The target is competence protein ComEA from unclassified Gammaproteobacteria, possibly a single domain of it: MQVADNSMSGSDQTAMESAKVNVNKATVKELMKVKGMSAAKARAMVAYRKKHGDFKSLDDMKNVKGFKKMTDEQMKEMQDQLTVE

The starting binder is a nanobody, numbered sequentially along its chain: QVQLVESGGGLVQAGGSLRLSCAASGFTGPVWRMEWYRQAPGKEREGVALITRLGHGTRYADSVKGRFTISRDNAKNTVYLQMNSLKPEDTAVYYCNVVVDISRNGRENYWGQGTQVTVSA

Here is the predicted structure of the unmutated complex.
């Protein structure tokens, strides 16, 4: 019998990482594959991380130029496709 | 009381198809993201597919792209995984996961019981 991984929070890092786009490593082109991510927003994401360092959480996206006009629903829809690591 | 009920697993020959369902009930808040995971014997659980809160975005693990399709019916709070062109390496227990964002940086994950998928050569 194989022991199932019961670590709730600890297993999140291995869960869906291969399916999500990493905001700290992705190119503009890769970010643009995310539904809702325009070229302008993708460039702003990359510019932000170059200026301020890696995103520590997806909440940091609120500080990126062009993202303040998004509704919470639009932001969550986009963030569902992303990861910071 | 939150419940996730998975169905649709079974035994199928390679090249065949299965459709998994996960019906969610008992949530009092918005259901944000729904995901499918799988765990094969002796391996760590891996993510298979996700669908965004409104269903506008989908993402897939590379190993299943082009063969699996995730969808959701928000009126029924049900997520589906259509699995085509199945291979023996797809054999695993498949779990649905519902992710609910709560207050600042808080997150709750709810898991189904798992449904066995076995693909024979």
């Amino acid at each position: 019998m194989q022991v199932a991984d019961n670590s709730m929070s600890g297993s999140d890092q291995t869960a869906m990482e291969s399916a999500k786009v990493n905001v700290n490593k992705a190119t503009v082109k890769e970010l643009m594959k995310v539904k809702g991510m325009s070229a302008a927003k993708a460039r702003a994401m990359v510019a932000y991380r170059k200026k301020h360092g890696d995103f520590k959480s997806l909440d940091d996206m609120k500080n990126v130029k062009g993202f303040k006009k998004m509704t919470d629903e639009q932001m969550k829809e986009m963030q569902d496709q992303l990861t910071v690591e | 009381q939150v419940q996730l009920v998975e169905s649709g697993g079974g035994l199928v020959q390679a090249g065949g198809s299965l459709r998994l369902s996960c019906a969610a009930s008992g949530f009092t808040g918005p259901v944000w993201r729904m995901e499918w995971y799988r765990q094969a014997p002796g391996k760590e659980r891996e993510g298979v597919a996700l669908i965004t809160r409104l269903g506008h975005g989908t993402r897939y693990a590379d190993s299943v792209k082009g063969r699996f399709t995730i969808s959701r019916d928000n009126a029924k709070n049900t997520v589906y995984l259509q699995m085509n062109s199945l291979k023996p390496e797809d054999t695993a227990v498949y779990y649905c996961n519902v992710v609910v964002d709560i207050s600042r940086n808080g997150r709750e994950n709810y898991w189904g019981q798992g449904t066995q998928v076995t693909v024979s050569a």

All structures and binding outcomes here come from computed predictions rather than measurements.

Is the binder variant E46F/G47R/L54K/G55A better, worse or the same as the starting design for binding the target? It is predicted to be worse. The swaps put an aromatic ring and a positive charge in the framework, and another positive charge and a methyl group in CDR2. Neither design has a reliable placement on the target, so contacts cannot explain the difference.

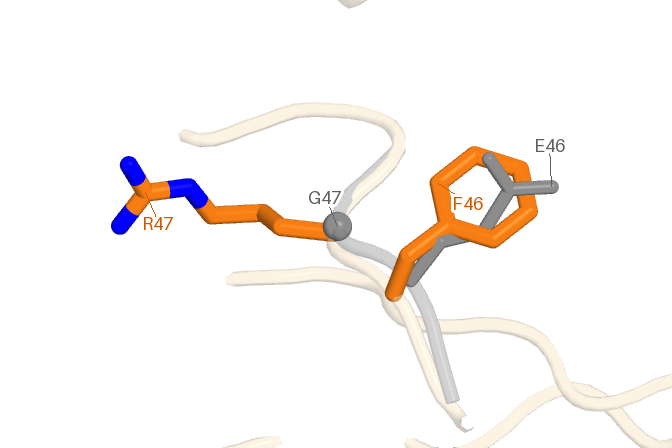
Binder swaps G47R and E46F, with no target residue near enough to draw; close-ups show old side chains gray, new ones orange and target residues blue. The close-ups each come from a single predicted structure, whose polar contacts are dashed; the description keeps to bonds found in a majority of the models.

Does D101N/N109V make the binder–target association less stable? Yes, the modelled association becomes less stable. CDR3 loses a negative charge and trades an amide for a hydrophobic branch. The binding geometry remains uncertain, leaving the cause open, and the starting design stays the best design so far.

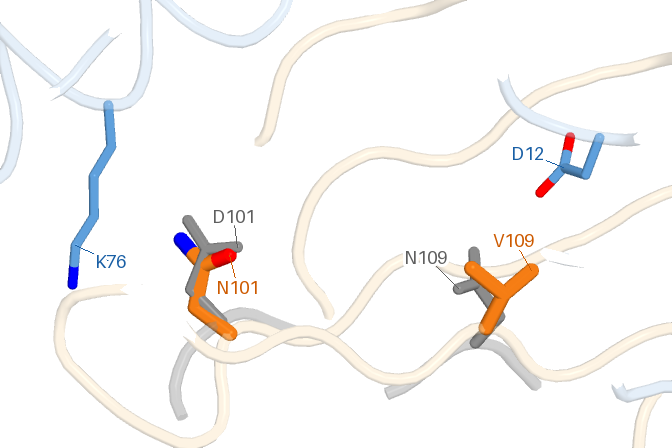
N109V and D101N, with target D12 and K76.

Does E46T/A49V/D101E/R104K strengthen or weaken the complex? It strengthens the predicted complex, and these swaps are carried forward. The binder now has a well-defined placement. In its framework, T46 hydrogen-bonds to and rests against target E17, while V49 grazes target A19. In CDR3, E101 forms a salt bridge with target K76, and K104 has no lasting contact. Threonine may relieve repulsion between two glutamates, and E101 may reach farther than aspartate could, but this round isolates neither effect.

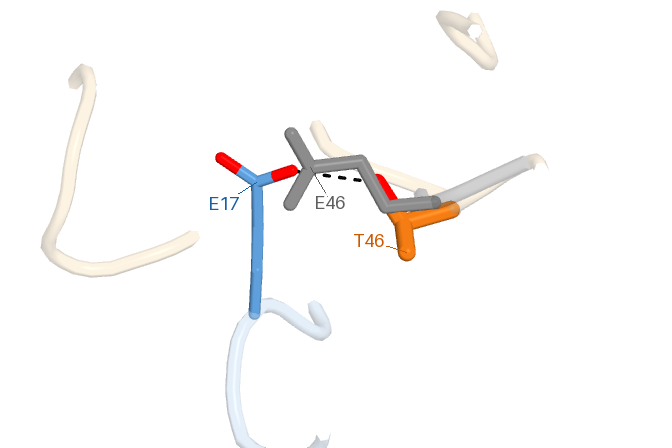
E46T, with target E17.

How does T46K/T52N/R53T/L54Y fare against the best design so far? It fares far worse in the prediction, losing its defined placement. Beyond replacing T46, it rewrites a well-connected stretch of CDR2. Binder T52 hydrogen-bonds to target E77, binder R53 forms a salt bridge with target D80, and binder L54 lies against target E73 and E77. Threonine cannot supply arginine's charge, which is one plausible cost among several.

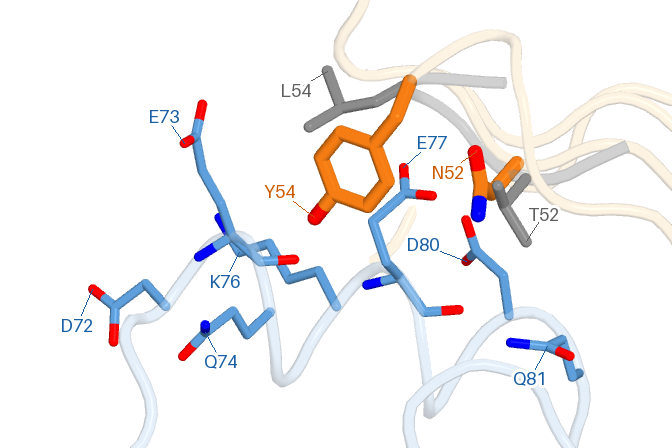
L54Y and T52N, with target residues including E73, E77, D80 and Q81.

Is binding gained or reduced with T52A/R53N? Predicted binding is greatly reduced, and no dependable arrangement remains. In CDR2, alanine lacks the hydroxyl that bonds to target E77, and asparagine lacks the charge that pairs with target D80. These polar links to the acidic helix probably matter, though their separate contributions are unknown.

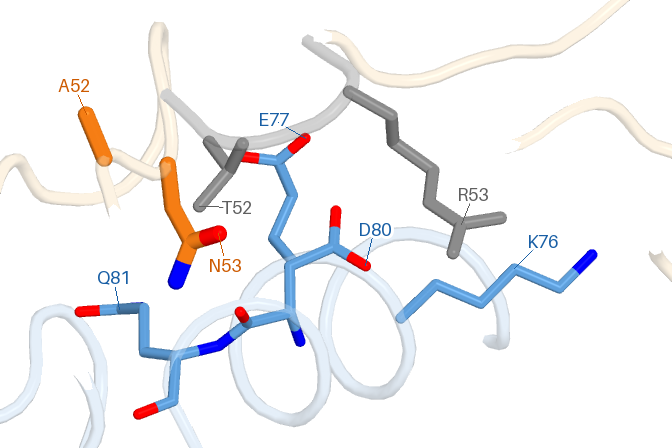
R53N and T52A, with target K76, E77, D80 and Q81.

Is G47K/L50G/R53S/R107K better, worse or the same as the best design so far? It is computed to be far worse, with no clear docking position. Before the swaps, framework G47 shares a backbone hydrogen bond with target A19, and CDR2's L50 nestles against target A19, K20 and Q81. Glycine removes that packing side chain, while serine at 53 gives up the salt bridge. Both losses look more serious than the conservative swap of CDR3's R107, which only brushes target Q79.

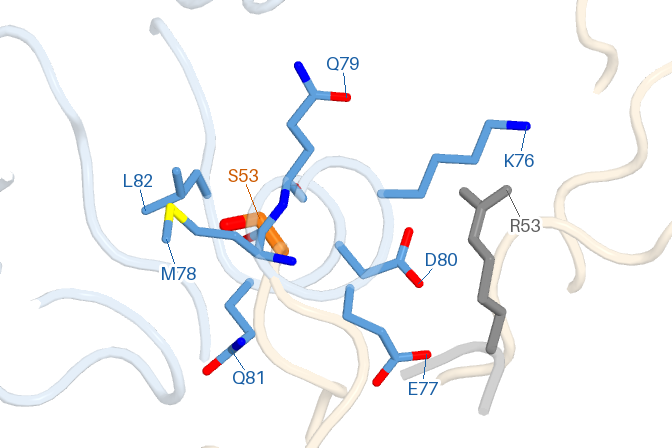
R53S, with target residues K76 through L82.

Does V48S/L50A make the association less stable? Yes, it is expected to be much less stable, and its geometry becomes uncertain. Framework V48 leans on target E17, close to the patch that binder L50 covers. Both replacements are smaller and less hydrophobic, so lost packing is a likely explanation.

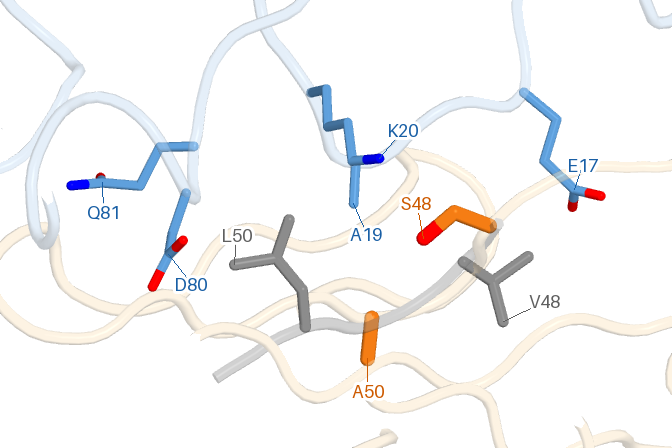
L50A and V48S, with target E17, A19, K20, D80 and Q81.

Does G47L/V48D/V49P/L50R strengthen or weaken the complex? It greatly weakens the modelled complex, leaving no trustworthy placement. This binder strand normally runs beside target E17 through K20. Aspartate could repel target E17, arginine could repel target K20, and leucine or proline could disturb the backbone bond to target A19.

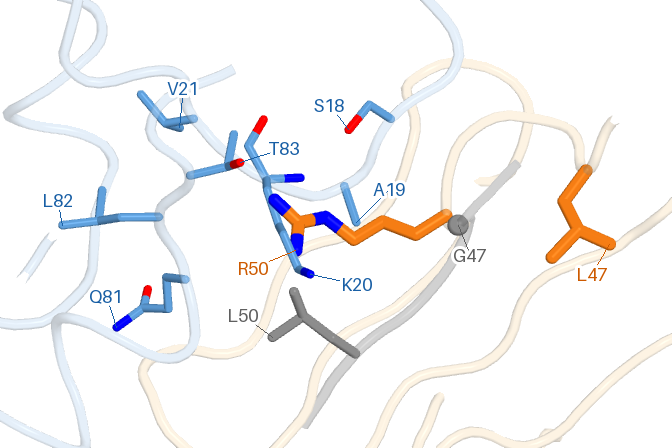
L50R and G47L, with target residues including A19, K20 and Q81.

How does V49L/L54W compare with the best design so far? It is predicted to fare far worse and cannot be placed reliably. Framework V49 hardly reaches target A19, whereas CDR2's L54 sits against target E73 and E77 and bonds to the latter through its backbone. Both swaps add bulk, but the contacts do not reveal which is poorly accommodated.

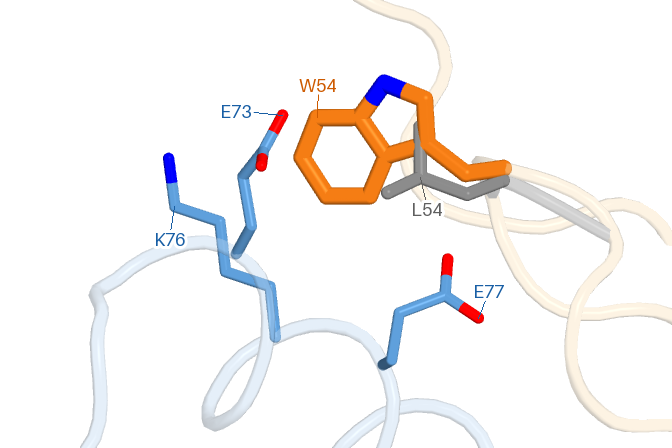
L54W, with target E73, K76 and E77.

Is binding gained or reduced with T46N/G47N/L50I/L54E? Computed binding is sharply reduced, with no settled interface. The swaps alter framework contacts with target E17 and A19 and reshape the CDR2 side chain beside target K20 and Q81. Glutamate at binder position 54 would also face acidic target E73 and E77, so repulsion may contribute.

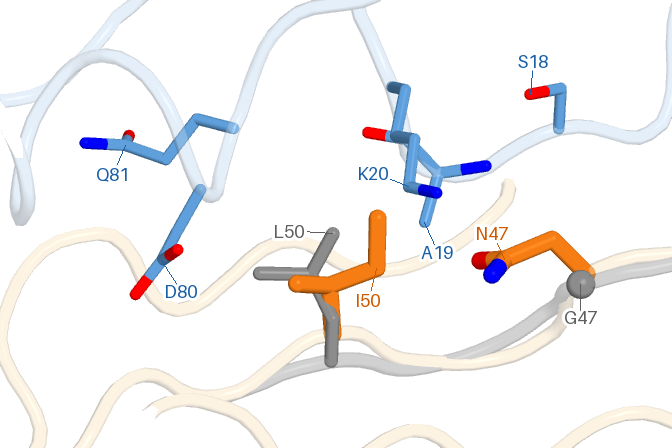
L50I and G47N, with target S18, A19, K20, D80 and Q81.

Is V49Y/T52V better, worse or the same for binding? The prediction is far worse, and the binder's position becomes unclear. Valine resembles CDR2's T52 in shape but cannot make its side-chain hydrogen bond to target E77. That suggests the hydroxyl matters, although a large tyrosine at framework position 49 could also be responsible.

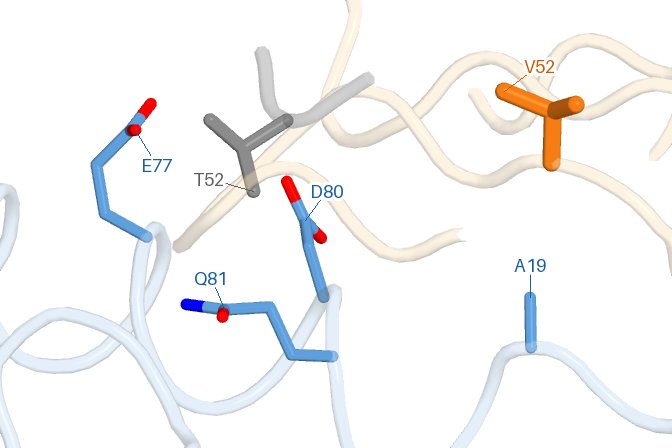
T52V, with target A19, E77, D80 and Q81.

Does L50Q/L54H make the association less stable? Yes, predicted stability falls, and the placement is no longer dependable. Both CDR2 leucines become more polar. Their target partners, including K20, Q81, E73 and E77, have polar tips but hydrocarbon stems, which may favor a nonpolar neighbor of suitable shape.

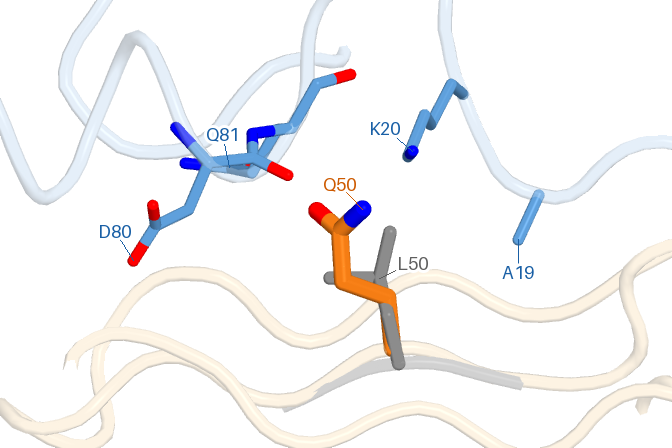
L50Q, with target A19, K20, D80 and Q81.

Does T46E/V49A strengthen or weaken the complex? It weakens the computed complex. Restoring these two starting framework residues leaves the docking uncertain even with binder E101 and K104 present, so at least one of T46 and V49 matters. T46 seems likelier, since its hydrogen bond to target E17 gives way to a potential clash of negative charges.

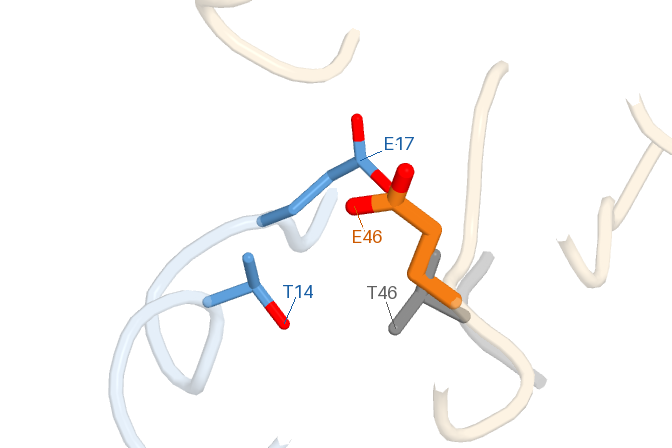
T46E, with target T14 and E17.

How does S103G/G106E fare against the best design so far? It fares better in the prediction, and both swaps are kept. Neither CDR3 position touches the target consistently before or after, so direct contacts do not explain the gain. A change in the loop's flexibility or charge is one possibility.

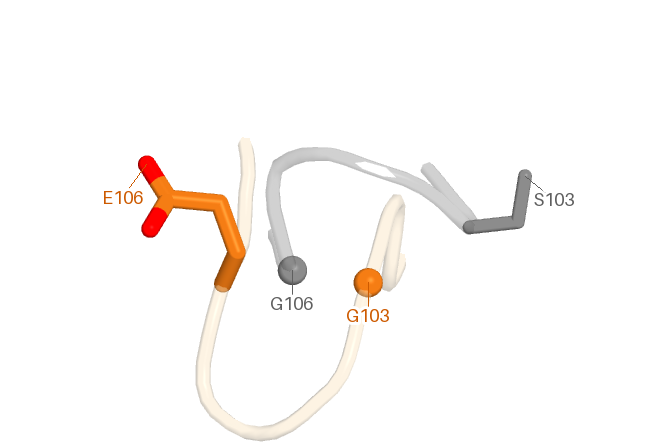
S103G and G106E, with no target residue near enough to draw.

Is binding gained or reduced with G29D/L54F/R107Y? Predicted binding is gained, and this becomes the best design so far. Binder F54 preserves leucine's packing against target E73 and E77 and its backbone bond to E77. Positions 29 in CDR1 and 107 in CDR3 make no persistent contact in either design. Elsewhere, binder R33 trades a hydrogen bond to the backbone of target D80 for a salt bridge with that residue, and binder H56 gains a hydrogen bond to target E73. These adjustments may explain the gain, but no single swap can take the credit.

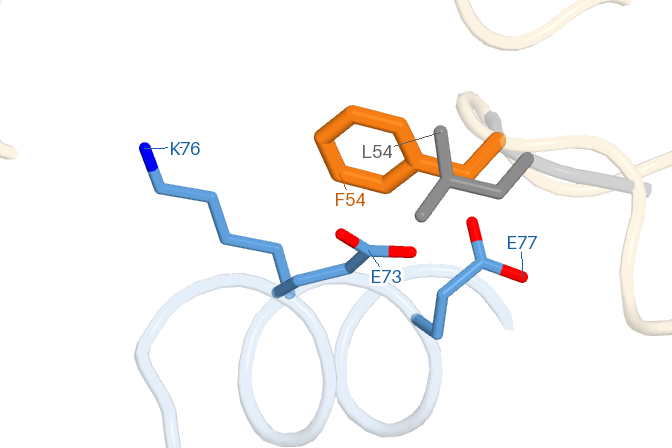
L54F, with target E73, K76 and E77.

Is G47Y/V48A/L50T/G55S better, worse or the same as the best design so far? It is modelled as far worse, without a reliable placement. Tyrosine may crowd the framework's backbone bond to target A19, while alanine and threonine offer less packing surface to target E17, A19, K20 and Q81. CDR2's G55 only skims target E77, so that swap's role is unclear.

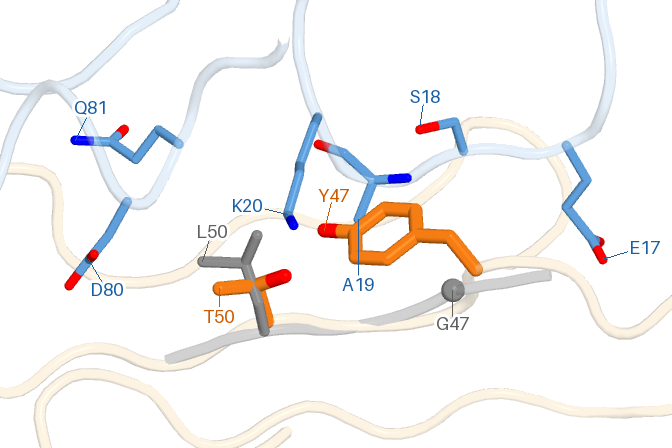
G47Y and L50T, with target E17 through K20, D80 and Q81.

The best design overall carries G29D/E46T/A49V/L54F/D101E/S103G/R104K/G106E/R107Y and is predicted to bind far better than the start: QVQLVESGGGLVQAGGSLRLSCAASGFTDPVWRMEWYRQAPGKERTGVVLITRFGHGTRYADSVKGRFTISRDNAKNTVYLQMNSLKPEDTAVYYCNVVVEIGKNEYENYWGQGTQVTVSA

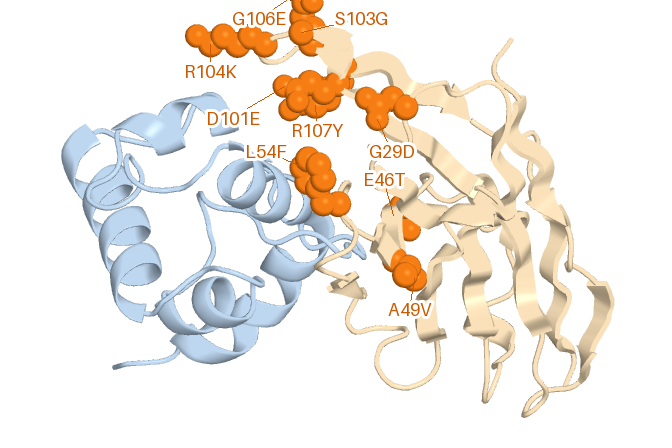
The whole final complex, with the target pale blue, the binder pale orange and side chains that differ from the start as orange spheres.

The predictions favor a binder that engages both the target's M16–K20 loop and its E73–Q81 helix. Along the loop, they favor a small hydroxyl side chain at binder position 46, glycine at 47 with its backbone bond, and hydrophobic packing from V48 and L50. Binder R38 and E35 add salt bridges to target E17 and K20, respectively, though no round tests them.

Along the helix, the favored binder offers the T52 hydroxyl to target E77, positive R53 and R33 to target D80, and negative E101 to target K76. Phenylalanine or leucine at binder position 54 covers target E73 and E77.

The predictions argue against acidic residues at binder positions 46, 48 and 54, any side chain at 47, residues larger than valine at 49, replacing L50, and losing the hydroxyl at 52 or the charge at 53. Because every round combines swaps, these preferences for individual positions remain inferences.